A nanobody against a Hymenobacter DUF4168 domain-containing protein

The starting design is a 120-residue nanobody that lays its CDR loops against a helical face of the target, a DUF4168 domain-containing protein from Hymenobacter. All structures and effects here are computed, not measured.

Target: MKAKSYILLAVFALFSTTSVMAGGPGDSPLATRAKTMTQQIAAKTHLNEGQYLKVKQLNLQMLTAVETLKKQRNMDTEAVDKQMAEIQDHYEWDLAAILWPRQMVAYREAKASMTAVNLR

Starting nanobody: DVQLVESGGGLVQPGGSLRLSCAASGDVSSINSMGWYRQAPGKQRELVATINNLGATRYADSVKGRFTISRDNAKNTVYLQMNSLRPEDTAVYYCNAYTLSSSGIYKNYWGQGTLVTVSS

Computed backbone of the complex, before any changes:
């Protein structure tokens, strides 16, 4: 797989096949997905409380953007891929500003692992 | 929508300094990051510097150590302090805002540009 295709597949896999959508009563589906994604990141990177809250908000913003892009039916595949890549780049730039360098390395390793699990 | 108004361009000798300003107005709460791009004659527009809401910065390698981006959140204004200017810094400098609405729509907004000429 080319690195470019792998990145796009990882983004799609993270958002297309959420295996656990369990959340507390009253949470929206996107808020539940954001909470689950944040818990997965925290397990791999050991977020402190302040980082956890910032990452959770960032995840909700990113998932909202992806969901809105998926609803745009008149875009061709290349335009969708370009916008997904831009969303991912801004997300990872913001995430790198929250995490310490060692945590960011752990995140990148965890992202690759989650992609492999989601292929099943 | 977001409106961007640039100022501070001009003619300066090599080794000189300029400070660019970009004031944002309109739907400023949707702004996720702001920054500067430049376009020299016959070249494509390229990133110079960006800053996100968390204060993290990105710089082109060619300007690191010479240019500094900063943000005044109270004024919704970003600045580009350009020191040790070189003839190859001659370009039209464009302010950019990357916005992400609460509904998940992402957009890029651009200013009209300000000319910087570095010439003896």

Numbering runs sequentially along each chain, not by an antibody scheme. The binder's S33 in CDR1 and T50, N52 and R58 in CDR2 gather around the target's W93, with L54 nearby on A97 and I98. CDR3 reaches the target's Q61, T68, E86 and H90. Each candidate is built on, and compared with, the best design so far, the parent sequence.

We begin with R58W. The binder's R58 forms a salt bridge with the target's D89 and lies against W93. The variant's predicted binding is worse than that of the parent sequence, and no reliable pose emerges. Tryptophan offers a broad surface but no positive charge, so losing the salt bridge is a likely cause.

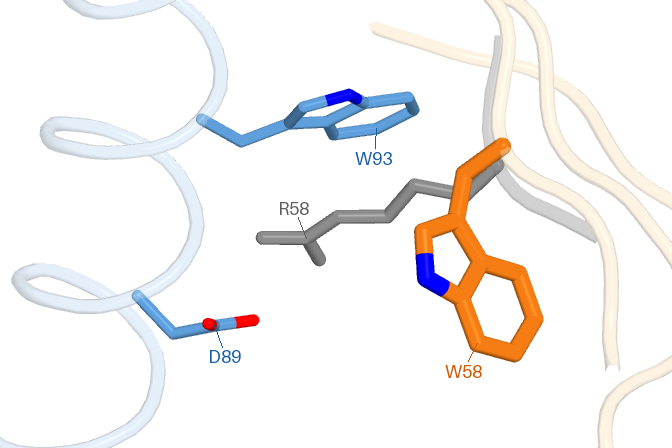
R58W overlaid on the parent pose near D89 and W93, with the old side chain gray, the new one orange and target residues blue. In every panel, a dashed line is a polar contact in that particular model; the text goes by what most predictions agree on, which may be fewer bonds.

R58Y/Y98K/L100M changes the same arginine along with two CDR3 residues, Y98 on the target's H90 and L100 on its Q61. This candidate is predicted to bind less strongly. Its placement is uncertain, and although the charge facing D89 is again gone, any of the replacements could be responsible.

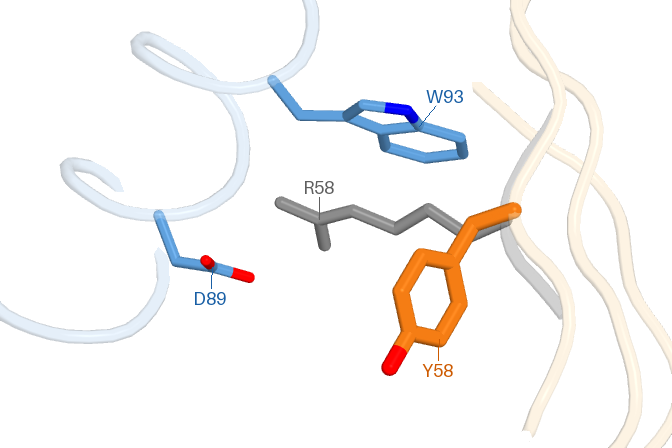
R58Y overlaid on the parent pose near D89 and W93.

T50N replaces a threonine that rests against the target's W93. Introducing it greatly raises the predicted affinity, and it enters the parent sequence. Asparagine rests against the same ring, so the contacts do not explain the gain. Perhaps threonine's beta branch, a fork right beside the backbone, fits poorly here.

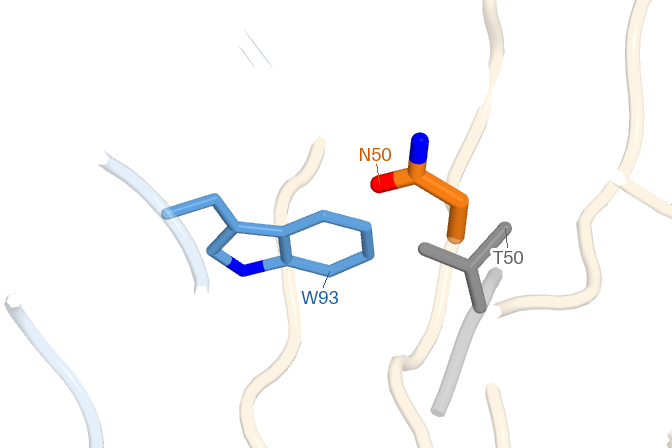
T50N beside W93.

N52V alters a residue that both touches the target's W93 and hydrogen-bonds to D94. If tested, it is expected to come out far behind the parent sequence. The model cannot place it with confidence. Valine is close to asparagine in size but has no hydrogen-bonding group, which suggests that the link to D94 matters.

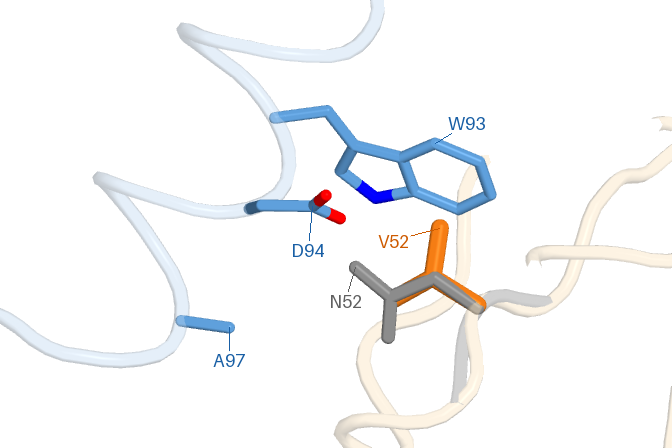
N52V overlaid on the parent pose near W93, D94 and A97.

Y106R changes a CDR3 tyrosine lying on the target's A65 and I87. The modelled association is essentially unaltered, and the parent sequence stays. Arginine keeps those contacts and adds a hydrogen bond to Q83 and a salt bridge to E86. The cost of taking these polar groups out of water may cancel the benefit.

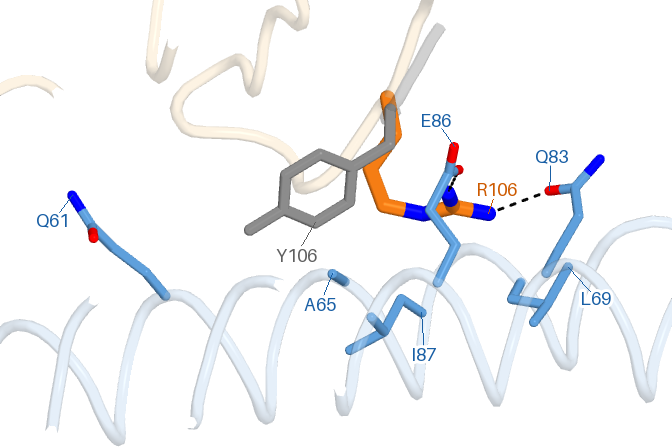
Y106R among A65, Q83, E86 and I87.

In N32H/S33I/N52Y, the outgoing N32 grazes the target's Q61 and D94, S33 sits on W93, and N52 bonds to D94. Predicted binding is far worse, with no dependable pose. Larger side chains may crowd W93 and disrupt the bond to D94, but their effects cannot be separated.

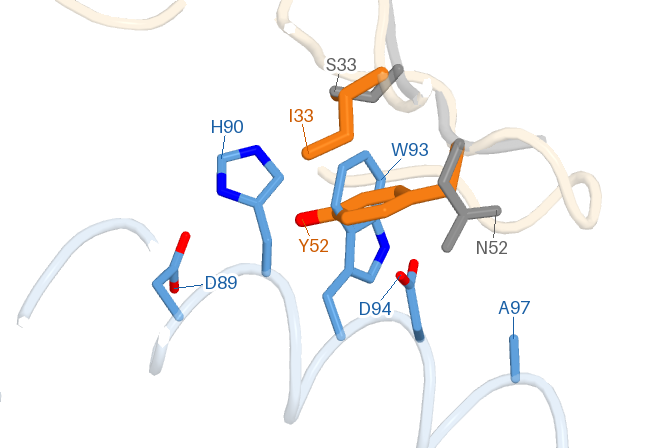
N52Y and S33I overlaid on the parent pose near H90, W93 and D94.

L54Y replaces a CDR2 leucine that now covers the target's D94, A97 and I98. The variant is predicted to bind more strongly, and it becomes the parent sequence. Tyrosine covers the same residues. Its flat ring may suit this largely nonpolar patch, though no new contact accounts for the gain.

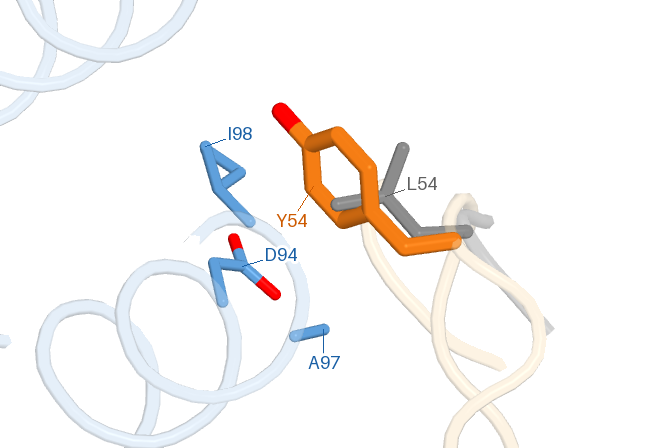
L54Y against D94, A97 and I98.

Y54A/Y98R/I105V changes that tyrosine, the tyrosine on the target's H90, and an isoleucine that brushes T68. Together they sharply lower the predicted affinity and leave the pose unresolved. Removing both rings plausibly strips away packing surface, but no single replacement can be blamed.

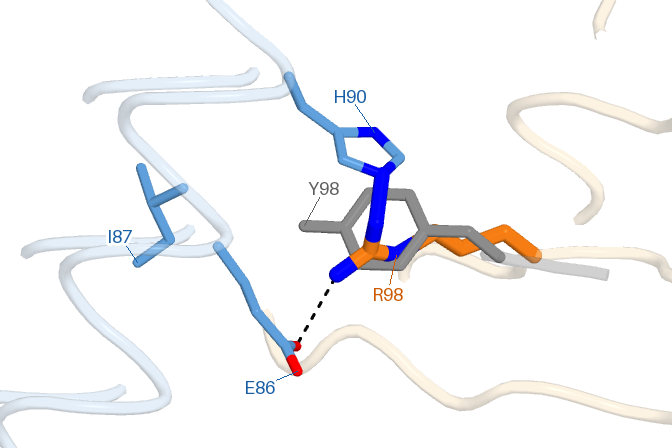
Y98R near E86, I87 and H90.

Y98V changes only the tyrosine on the target's H90. It is expected to fall behind the parent sequence. Valine still reaches H90, and the binder's Y106 now touches it too, but the binder's N108 loses its hydrogen bond to E86. The short side chain may let CDR3 settle less favorably.

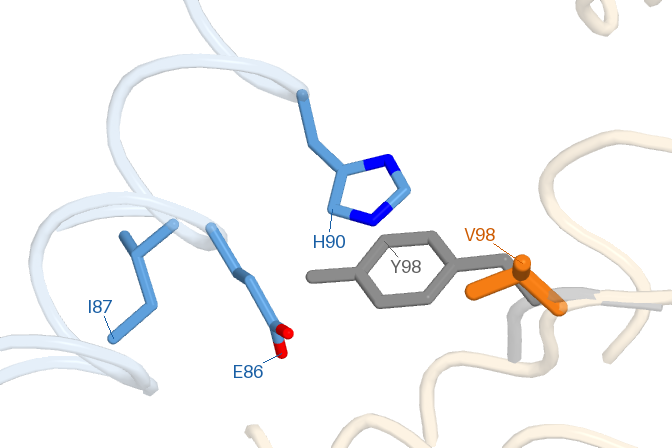
Y98V near E86, I87 and H90.

T57M/Y98Q/Y106L involves T57, which skims the target's W93, Y98 on H90, and Y106, which now lies on Q83 and I87 and hydrogen-bonds to Q83. The computed association is about unchanged, so the set is not kept. M57 still skims W93, Q98 only grazes H90, and L106 lies on E86 and I87 with a backbone hydrogen bond to Q83. The N108 bond to E86 goes, but the binder's N32 gains H90, N52 bonds to the backbone of W93, and L100 gains A65. These gains may offset the losses.

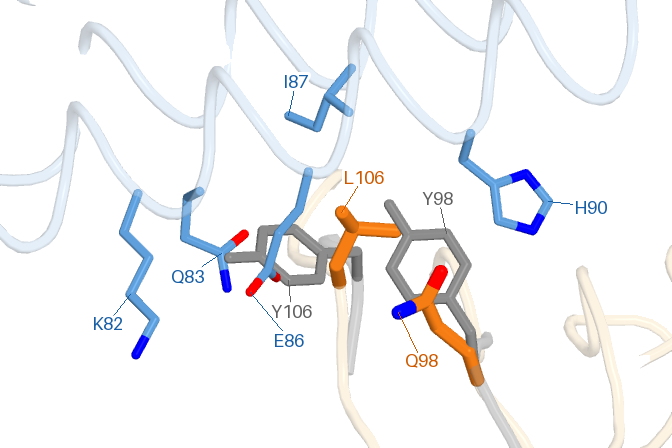
Y106L and Y98Q near Q83, E86, I87 and H90.

Y54I returns to the tyrosine over the target's D94, A97 and I98. Its binding is predicted to be far worse. Of those contacts, isoleucine keeps only A97. Since leucine covered the whole patch, shape is the likely problem: an isomer branched nearer the backbone may not spread across it.

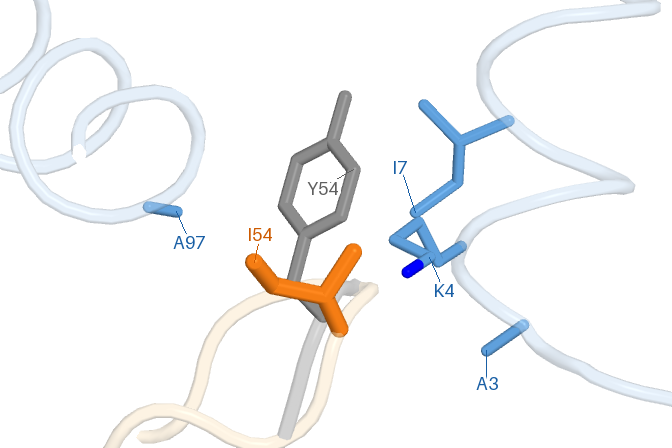
Y54I near A3, K4, I7 and A97, with the old binder laid onto the new pose.

Y106F removes the hydroxyl from the tyrosine that lies on the target's I87 and bonds to Q83. It is expected to bind about as strongly, and the parent sequence stands. Phenylalanine packs against Q83, E86 and I87 without the hydrogen bond, so that bond seems dispensable.

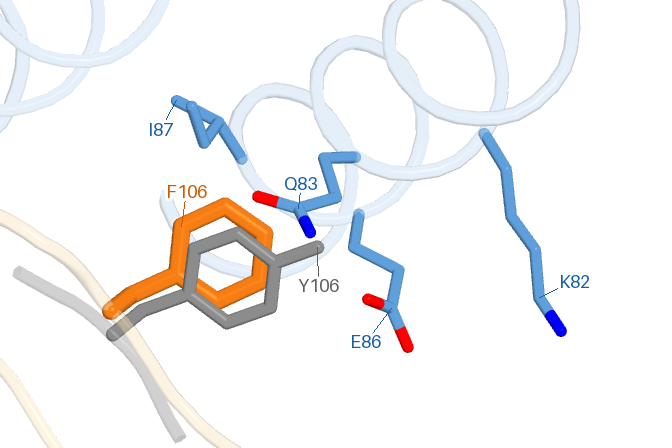
Y106F beside Q83, E86 and I87.

Y98R is now made alone, again replacing the ring on the target's H90. Introducing it lowers the predicted affinity. Arginine makes only glancing contact with E86 and H90 and forms no salt bridge. A flexible charged chain appears a poor substitute for ring-on-ring packing.

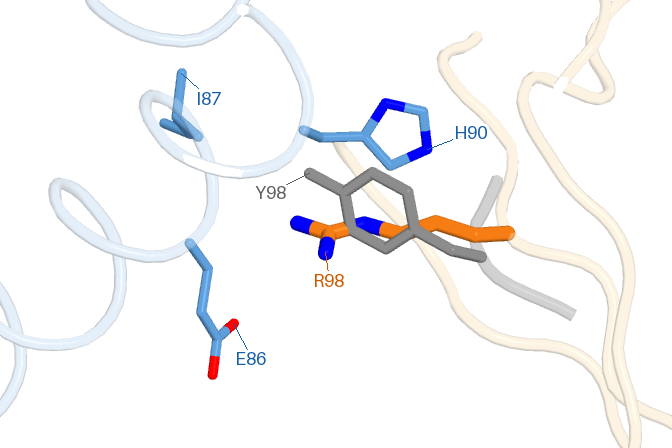
Y98R beside E86, I87 and H90.

S102R/I105V/Y106I changes S102 and I105, which lightly touch the target's T64 and T68 respectively, and Y106 on Q83 and I87. This candidate is expected to come out ahead, and the whole set joins the parent sequence. R102 and V105 remain marginal contacts, while I106 keeps I87 and gives up Q83. The contacts do not explain the improvement, and no replacement can be credited alone.

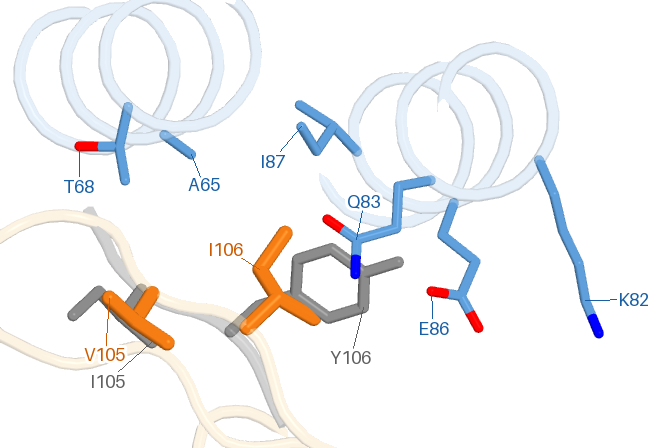
Y106I and I105V near A65, T68, Q83 and I87.

S103K replaces a CDR3 serine that makes a backbone hydrogen bond with the target's T68. The modelled association hardly changes, and serine stays. The bond survives with lysine, as is reasonable for one made through the main chain.

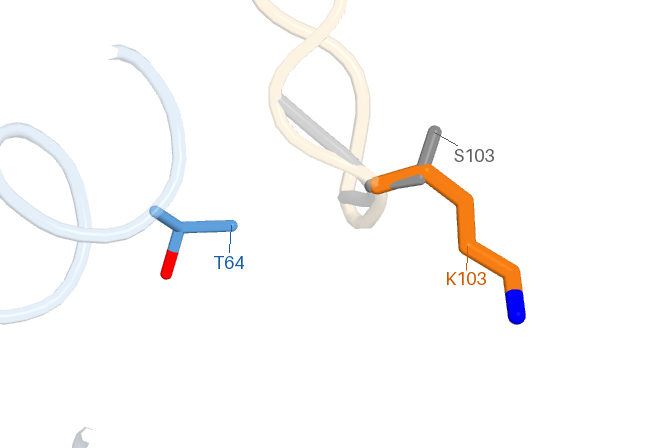
S103K near T64.

N50G removes the side chain that rests on the target's W93. Predicted binding is about equivalent, and asparagine is retained. Glycine scarcely reaches W93, so the earlier gain here probably owed more to removing threonine than to anything asparagine supplies.

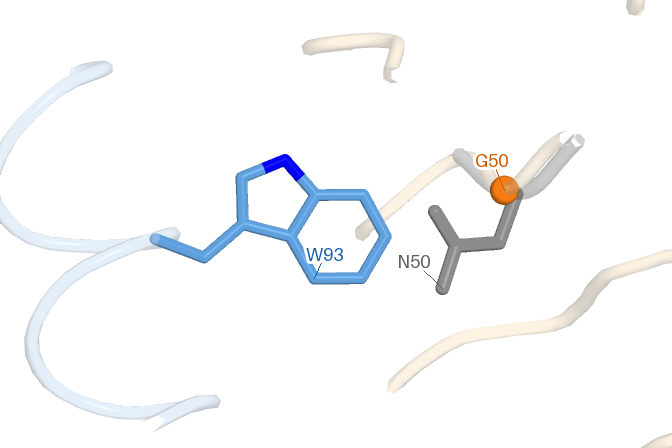
N50G beside W93.

S103N revisits the serine bonded to the target's T68. It is predicted to bind about as strongly as the parent sequence, which is kept. The backbone bond persists again, suggesting that this side chain matters little.

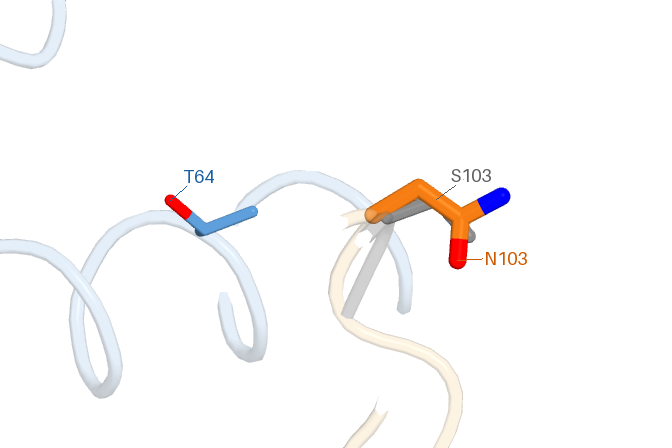
S103N near T64.

N50T/Y98R/I106F changes N50 on the target's W93, Y98, now on both E86 and H90, and I106 on I87. The combination greatly lowers the predicted affinity. The new residues still touch W93, H90 and I87 respectively, and the binder's N32 gains H90, but position 98 loses E86. Both T50 and R98 fared poorly in single comparisons, so both may contribute.

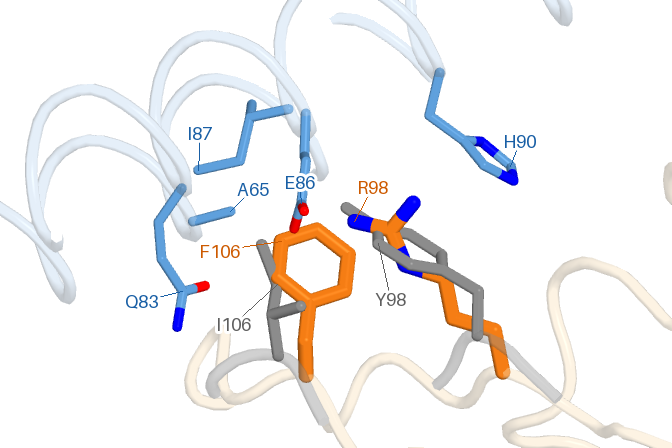
I106F and Y98R near E86, I87 and H90.

Y54L restores the original leucine in place of the tyrosine on the target's D94, A97 and I98. It is expected to come out about level, and tyrosine stays. Leucine covers the same patch, so tyrosine's earlier advantage may depend on the rest of the binder, including the since-altered CDR3.

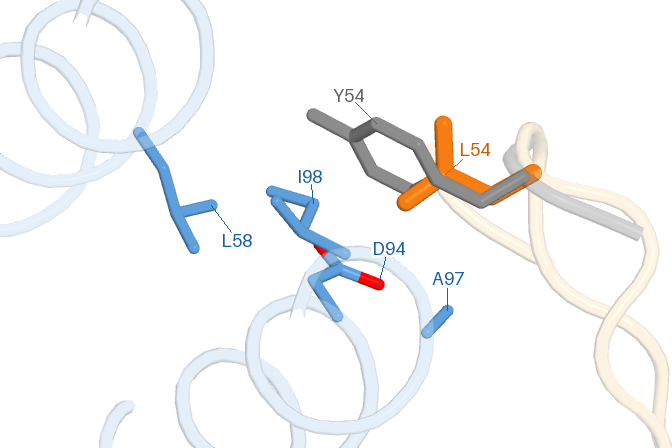
Y54L against D94, A97 and I98.

The best design overall carries T50N/L54Y/S102R/I105V/Y106I. It has a confidently modelled interface and is predicted to bind far better than the starting nanobody.

Final sequence: DVQLVESGGGLVQPGGSLRLSCAASGDVSSINSMGWYRQAPGKQRELVANINNYGATRYADSVKGRFTISRDNAKNTVYLQMNSLRPEDTAVYYCNAYTLSRSGVIKNYWGQGTLVTVSS

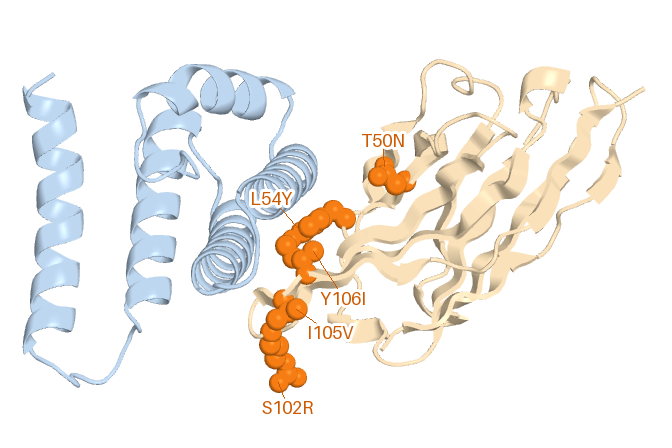
The final complex, with the target pale blue, the binder pale orange and side chains that differ from the start as orange spheres.

The predictions favor a binder built around the target's W93, enclosed by the binder's S33, N50, N52, A56 and R58, with S33 also hydrogen-bonding to H90. They favor keeping arginine at 58 for the target's D89 and asparagine at 52 for D94, and avoiding nonpolar or aromatic substitutes at either. Position 50 does well with asparagine or glycine and poorly with threonine. Position 54 wants tyrosine or leucine across A97 and I98, and not isoleucine.

In CDR3, the predictions prefer tyrosine at 98 against the target's H90, and disfavor valine or arginine there. The binder's L100 on Q61 and N108 bonded to E86 remain in place, though neither is varied alone. Position 103 works through its backbone, and 106 accepts varied large side chains that reach I87. Extra polar contacts at 106 bring no predicted gain, so the priority is a close fit around W93 and H90 with the bonds to D89 and D94 intact.